# Editing a Nanobody Against a Dienelactone Hydrolase Family Protein

The target is a dienelactone hydrolase family protein from Bacillales, possibly a single domain of it.

Target sequence: MLQILKNSSHLIIVIHEIYGINQHMENFCNLLSKQDFDVICPNLLEGEQPFNYSEEEIAYLHFMKNVGFSEAVRKIKNLLLDVKNEYEKNIFDWI

Starting binder, a 112-residue nanobody: EVQLVESGGGLVQAGGSLRLSCVASGITISDDYLAWYRQPPGNERDWVATIYKDITRYADSVKGRFTVSRDNAKNTLYLQMNSLEPEDTATYYCWDGDYKIWGQGTLVTVSS

This is the structural model for those sequences.
């Protein structure tokens, strides 16, 4: 899980692409954090390292065979519950 | 009935080589999403390598030293491990992503 915590009252939850938390996602999260947000990007991939953009087919298969949409949604819902009390009304998401 | 069975683990000195085998029975693995994982003593299971069709992927820690391959005629997944280091000590598991099954594991111990 990527976290950039600046003791902000506002949180952005960033949802990564099928490729995982790669350099592009890290750069994007850093950019958002410079706008005075706490930023969390949950790692929705199971076990494997992030994929390059040239690896589209196997990244898709890993998601479909090893992760699944229902499990990804469950992880996001659990994260929202975990952070709810700290940020309450100031949680924003970015897909 | 349906199972994956790893073999080829053992004790080896640093710098040595081992080849692990994962024989499938009750299923055909020829086009499956196949992977090797390892669990170091007292630690979580870590991804090692994946093979799907002609595509192979490796964890950074093993890249250049380990090679994953498949022999469809023998219904067997392999992991060739060269230049072994003490940090490679773990129980190694094979994984079939199509059937979502694990093997029982084979222990590899690398002494310094």
């Amino acid at each position: 899980m990527l976290q950039i915590l600046k003791n902000s009252s506002h949180l952005i939850i960033v949802i990564h692409e099928i490729y995982g938390i790669n350099q592009h996602m890290e750069n994007f999260c850093n950019l958002l954090s410079k706008q005075d947000f706490d930023v969390i990007c949950p790692n929705l991939l199971e076990g494997e390292q992030p994929f390059n953009y040239s690896e589209e087919e196997i990244a898709y298969l890993h998601f479909m065979k090893n992760v699944g949409f229902s499990e990804a949604v469950r992880k996001i819902k659990n994260l929202l519950l975990d952070v709810k009390n700290e940020y309450e009304k100031n949680i924003f998401d970015w897909i | 009935e349906v199972q994956l069975v790893e073999s080829g683990g053992g004790l080896v000195q640093a710098g040595g080589s081992l080849r692990l085998s994962c024989v499938a029975s009750g299923i055909t693995i020829s086009d499956d999403y196949l992977a090797w994982y390892r669990q170091p003593p007292g630690n979580e299971r870590d991804w090692v390598a994946t093979i799907y069709k002609d595509i192979t992927r490796y964890a950074d820690s093993v890249k250049g030293r380990f090679t994953v391959s498949r022999d469809n005629a023998k219904n067997t997944l392999y992991l060739q491990m060269n230049s072994l280091e003490p940090e490679d000590t773990a129980t190694y598991y094979c994984w079939d992503g199509d059937y979502k099954i694990w093997g029982q594991g084979t222990l590899v111990t690398v002494s310094s």

The target site combines loop residues E46 to F51 and E55 with helical residues E57, I58, L61, H62, K65 and N66. Numbering is sequential along each chain rather than by an antibody scheme. Each round edits the baseline, the best binder so far. All structures and binding outcomes are computed, not measured.

## 1. K53D+T56P+Y99N

Binder K53, in CDR2, forms a salt bridge with target E57, while binder T56 and Y99 make no lasting contact. Under these edits, predicted affinity falls steeply. The model cannot place the variant reliably. Repulsion between the new aspartate and target E57 is plausible, as is backbone strain from proline.

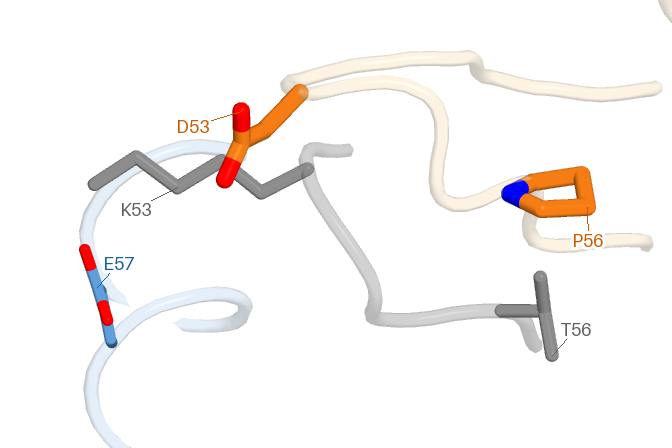
K53D+T56P near target E57, with old side chains gray, new ones orange and target residues blue. The close-ups each come from a single predicted structure, whose polar contacts are dashed; the text counts only contacts that most of the models share.

## 2. Y33S+Y52N+R57F

Binder Y33, in CDR1, hydrogen-bonds to target E48 and H62 and lies against the helix. In CDR2, Y52 contacts target E57 and L61, while R57 pairs with target E48 and E55 and hydrogen-bonds to the loop backbone. The variant's predicted affinity sinks far below the baseline. No dependable pose emerges, perhaps because tyrosine packing and arginine's charge disappear together.

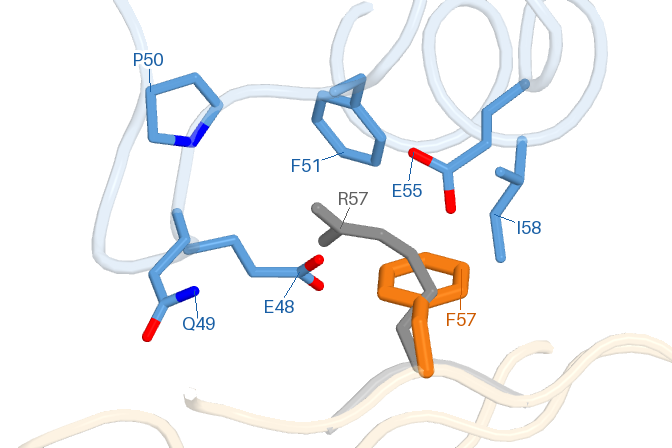
R57F overlaid on the baseline pose, near target E48, F51 and E55.

## 3. Y33N+K53Q+D98R

Alongside binder Y33, which spans loop and helix, this round replaces K53 and CDR3 residue D98, salt-bridge partners of target E57 and K65 respectively. Against the baseline, the variant loses heavily on predicted affinity. Its placement is uncertain. Glutamine cannot form a salt bridge, and arginine may repel target K65.

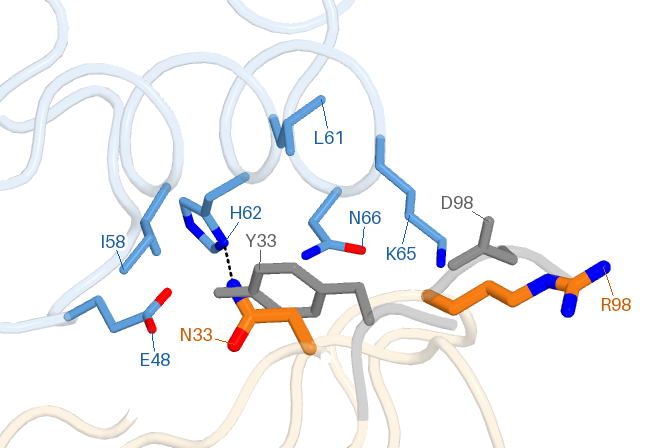
Y33N+D98R near target E48, H62 and K65.

## 4. Y33N+Y52P+R57K

Binder Y33 and Y52 both rest on target L61, and R57 engages the acidic loop. Per the model, these edits sharply lower affinity. No convincing complex forms. Lysine retains the charge but lacks arginine's broad hydrogen-bonding group, although losing the tyrosines could equally be responsible.

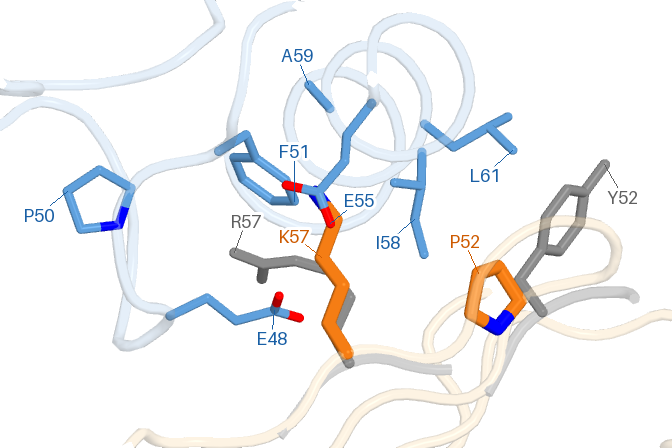
R57K+Y52P overlaid on the baseline pose, near target E48, E55 and L61.

## 5. Y33D+I55M+W95A

Binder Y33 hydrogen-bonds to target E48, I55 touches target I58, and W95 hydrogen-bonds to target N66. Under these edits, computed affinity drops a long way. The binding position is unresolved. Aspartate probably suits the neighbourhood of target E48 poorly, and alanine may leave a cavity.

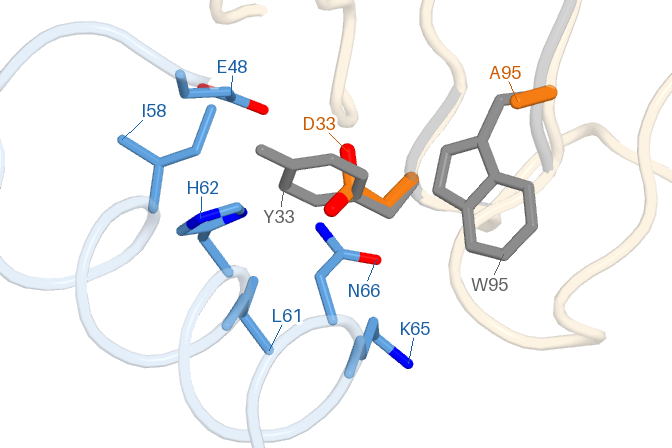
Y33D+W95A overlaid on the baseline pose, near target E48, H62 and N66.

## 6. I55L+D98T+Y99N

Binder I55 rests on target I58, D98 pairs with target K65, and Y99 has no regular partner. The variant's predicted affinity rises above the baseline, and all three edits are carried forward.

Binder L55 reaches target E57 as well as I58, whereas T98 only grazes target N66 and N99 stays unengaged. Binder Y33 and Y37 gain packing on target E48 and G47 respectively, though Y33 leaves target K65, and D60 and W95 lose hydrogen bonds. Leucine may fit the helix better, and the salt bridge to K65 appears dispensable.

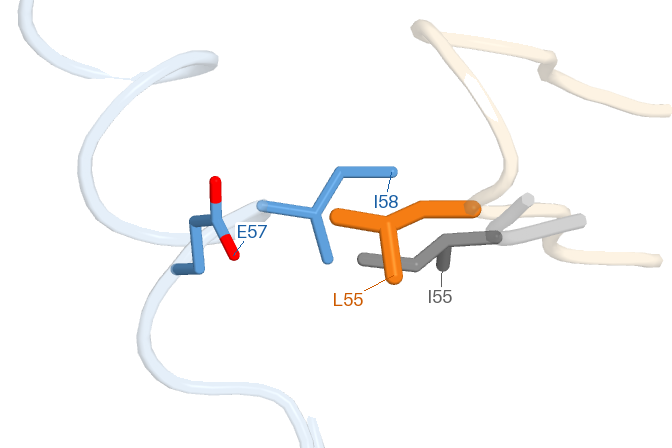
I55L beside target E57 and I58.

## 7. Y52V+W95F

In this baseline, binder Y52 lies against target L61, and W95 against target N66. The variant wins on predicted affinity and becomes the baseline.

Binder V52 contacts target I58, L61 and K65, while F95 only brushes target N66. Binder K53 gains contact with target L61, and the D31 backbone hydrogen-bonds to target K65. Some contacts lapse, including those of binder Y33 and R57 with target I58. Compact valine may let the helix sit closer, but the edits are not tested separately.

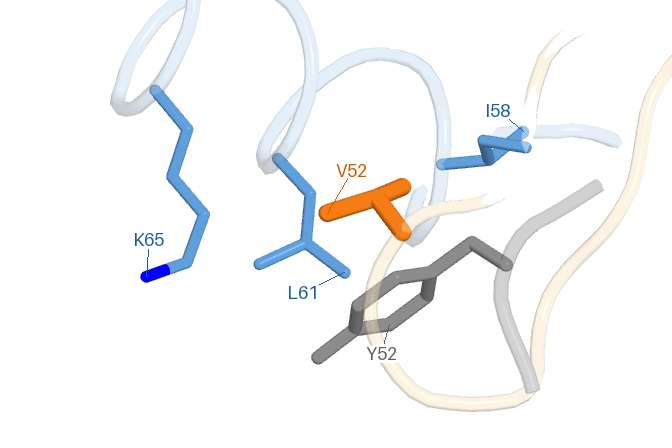
Y52V beside target I58, L61 and K65.

## 8. D32S+T56I

Binder D32 has no persistent contact, and T56 skims target I58. Per the model, this pair lowers affinity. The new residues engage the target no more than the old ones. Binder D31 loses its hydrogen bond to target K65 and Y33 its packing on target E48, while R57 and D60 recover contacts. These mixed changes do not clearly explain the decline.

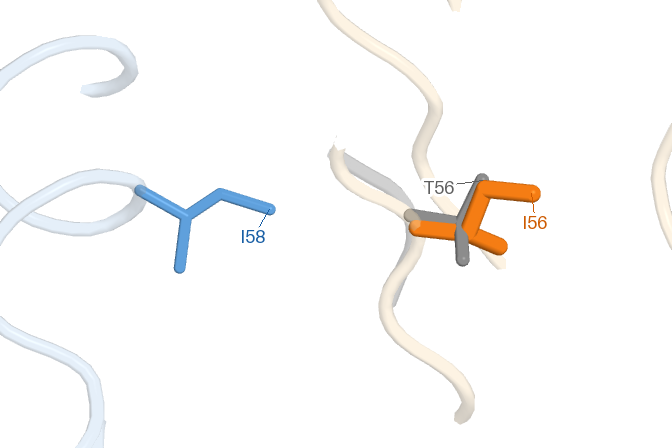
T56I near target I58.

## 9. Y33R+T56H+R57W

Binder Y33 links target E48 to the helix, T56 grazes target I58, and R57 pairs with target E48 and E55. Under these edits, predicted affinity moves far downward.

The binder adopts a different pose. Its R33 meets target F51 and the Q49 backbone, W57 lies on target E57, I58 and L61, and H56 remains marginal. The new packing apparently cannot replace arginine's polar network.

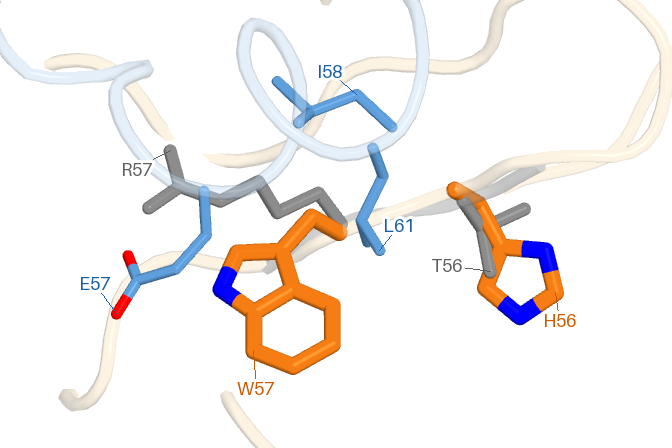
R57W+T56H near target E57, I58 and L61, with the old binder overlaid on the new pose.

## 10. Y33F+R57Q+T98D

Binder Y33 and R57 both bond to target E48, and T98 now hydrogen-bonds to the backbone of target K65. The variant's computed affinity sinks well beneath the baseline. The model settles on no trustworthy pose. Removing tyrosine's hydroxyl and arginine's charge together may leave target E48 short of partners.

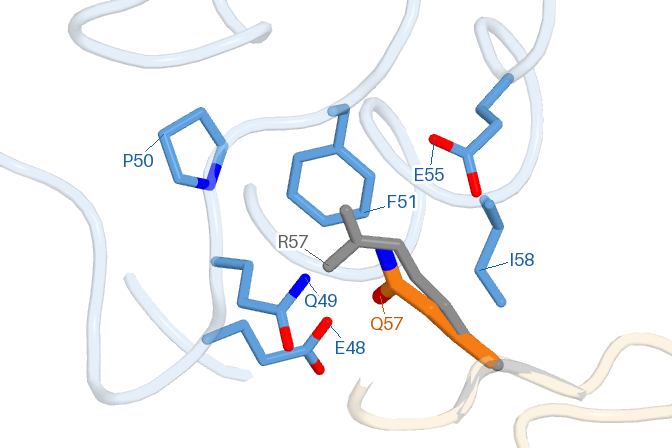
R57Q overlaid on the baseline pose, near target E48, F51 and E55.

## 11. Y33D+L55W+T56D

Binder Y33 hydrogen-bonds to target E48, L55 covers target E57 and I58, and T56 sits at the edge of I58. Against the baseline, the variant loses by a wide margin on predicted affinity. It cannot be positioned with confidence. Added negative charge probably opposes this glutamate-rich surface, and tryptophan may crowd the helix.

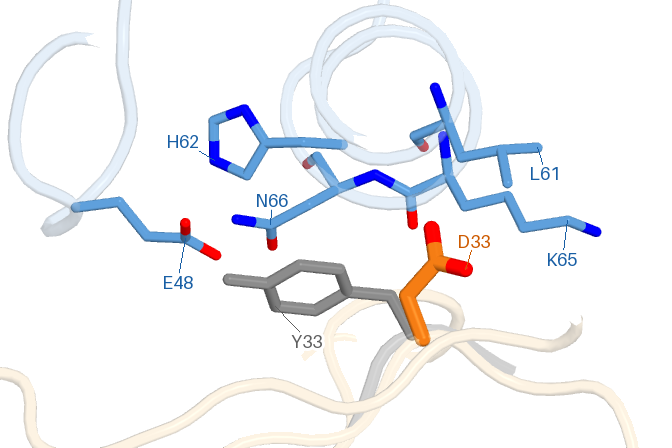
Y33D overlaid on the baseline pose, near target E48, H62 and K65.

## 12. D32S+Y58E+G97S

Binder D32 and Y58 have no stable contacts, and G97, in CDR3, lightly touches target K65 and N66. Per the model, these edits boost affinity, and they enter the baseline.

Binder S97 packs against target N66, E58 brushes target Q49, and S32 remains unengaged. Binder Y33, R57 and D60 regain contacts with target L61, I58 and Q49 respectively, while several contacts with target K65 lapse. Serine may fill space that glycine leaves open. D32S also features in the losing round 8, so its own effect is unclear.

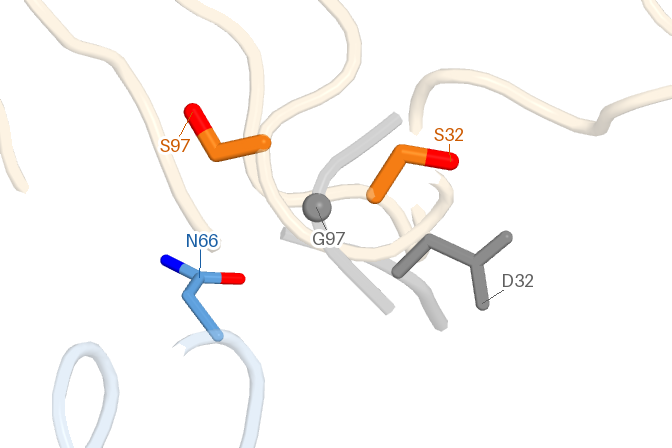
G97S+D32S, shown with target N66.

## 13. Y33H+L55Y

Binder Y33 hydrogen-bonds to target E48 and packs against L61, H62, K65 and N66, while L55 rests on target E57 and I58. Under these edits, predicted affinity moves downward.

Binder H33 keeps the bond to target E48 and adds one to N66, but no longer covers L61 or K65. Binder Y55 adds a hydrogen bond to target E57, while V52 and T98 lose packing. The extra hydrogen bonds seem not to compensate for reduced coverage of the helix.

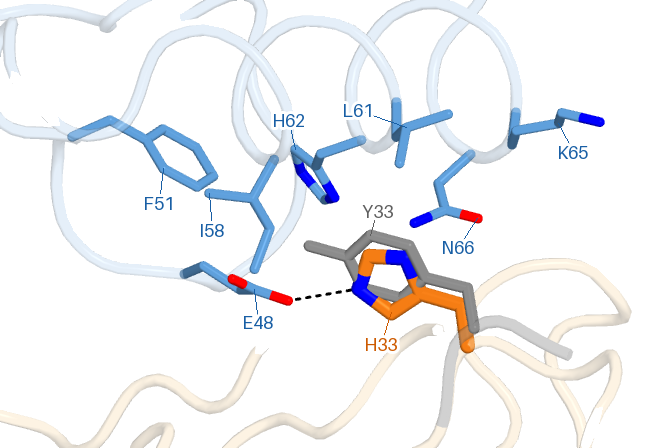
Y33H among target E48, L61, H62, K65 and N66.

## 14. Y33R+T98L+K100Q

Binder Y33 bridges loop and helix, T98 hydrogen-bonds to target N66, and K100 pairs with target E46 and bonds to the N66 backbone. The variant's predicted affinity falls far below the baseline.

The pose shifts. Binder R33 turns to target E48 and E55, L98 meets target H62, and Q100 hydrogen-bonds to target E48. Binder Y37, W47 and T50 lose loop contacts. The new salt bridges may come at the expense of the wider fit.

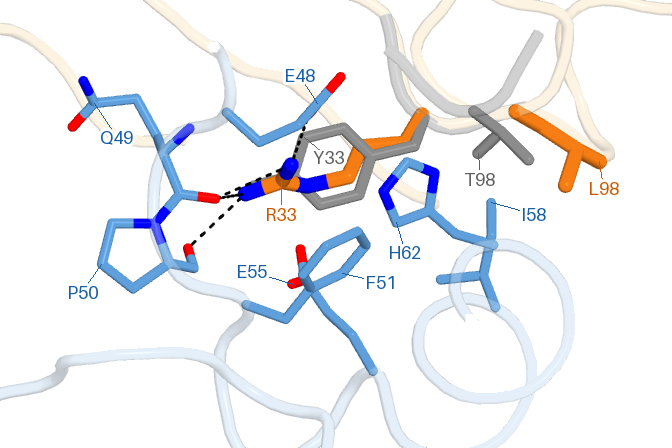
Y33R+T98L near target E48, E55 and H62, with the old binder overlaid on the new pose.

## 15. Y33T+E58S+K100R

Binder Y33 reaches from target E48 across the helix, E58 skims target Q49, and K100 pairs with target E46. Against the baseline, the variant loses heavily on modelled affinity. No reliable arrangement is found. Since arginine preserves the charge, threonine's short reach is the likelier cause.

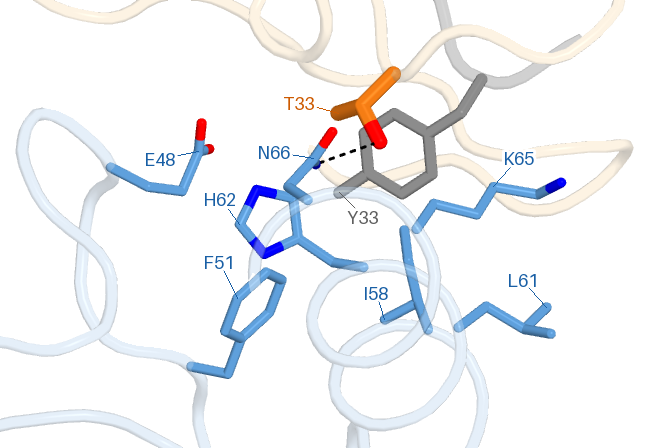
Y33T among target E48, L61, H62 and K65.

## 16. R57L+A59G

Binder R57 pairs with target E48 and E55, hydrogen-bonds to the Q49 and P50 backbone, and packs on F51 and I58. Binder A59 only grazes target Q49. Per the model, these edits greatly lower affinity. The complex is poorly defined. Leucine can make none of arginine's polar side-chain contacts, which probably explains the loss, though glycine may also loosen the backbone.

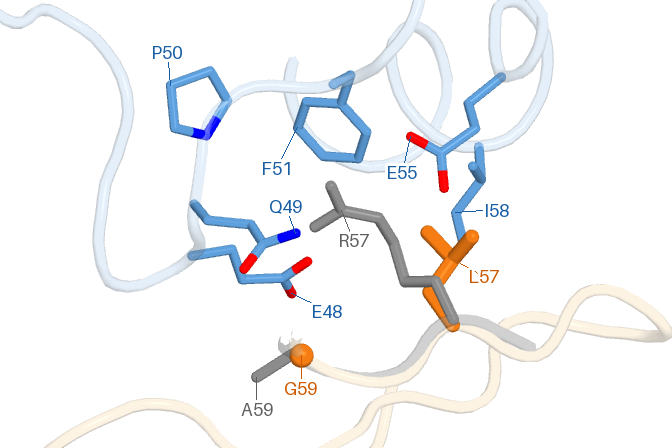
R57L+A59G overlaid on the baseline pose, near target E48, Q49, P50 and E55.

## What the Predictions Favor

The best design comes from round 12 and carries D32S+Y52V+I55L+Y58E+W95F+G97S+D98T+Y99N. Its predicted affinity is far above that of the starting binder, and its interface is modelled with moderate confidence.

Final sequence: EVQLVESGGGLVQAGGSLRLSCVASGITISDSYLAWYRQPPGNERDWVATIVKDLTREADSVKGRFTVSRDNAKNTLYLQMNSLEPEDTATYYCFDSTNKIWGQGTLVTVSS

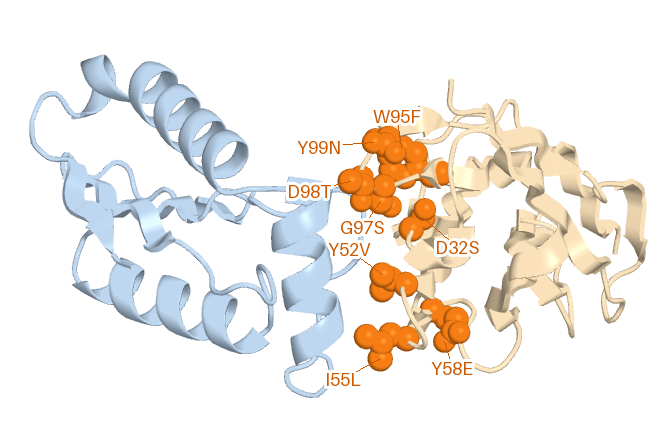
The final complex, with the target pale blue, the binder pale orange and side chains changed from the start as orange spheres.

The predictions favor arginine at binder position 57, to engage target E48, E55 and the loop backbone, and tyrosine at 33, to bond to E48 while covering the helix. Every variant replacing either fares worse, though always alongside other edits. Binder Y37, W47, T50 and D60 support this core along target G47 to Q49.

Around it, the favored design has aliphatic valine and leucine at binder positions 52 and 55 against target I58 and L61, and lysines at 53 and 100 opposite target E57 and E46. Small polar residues at binder positions 97 and 98 meet target N66. The predictions argue against adding acidic residues that face the target's glutamates, putting bulky aromatics at binder position 55, or trading helix coverage for extra polar bonds.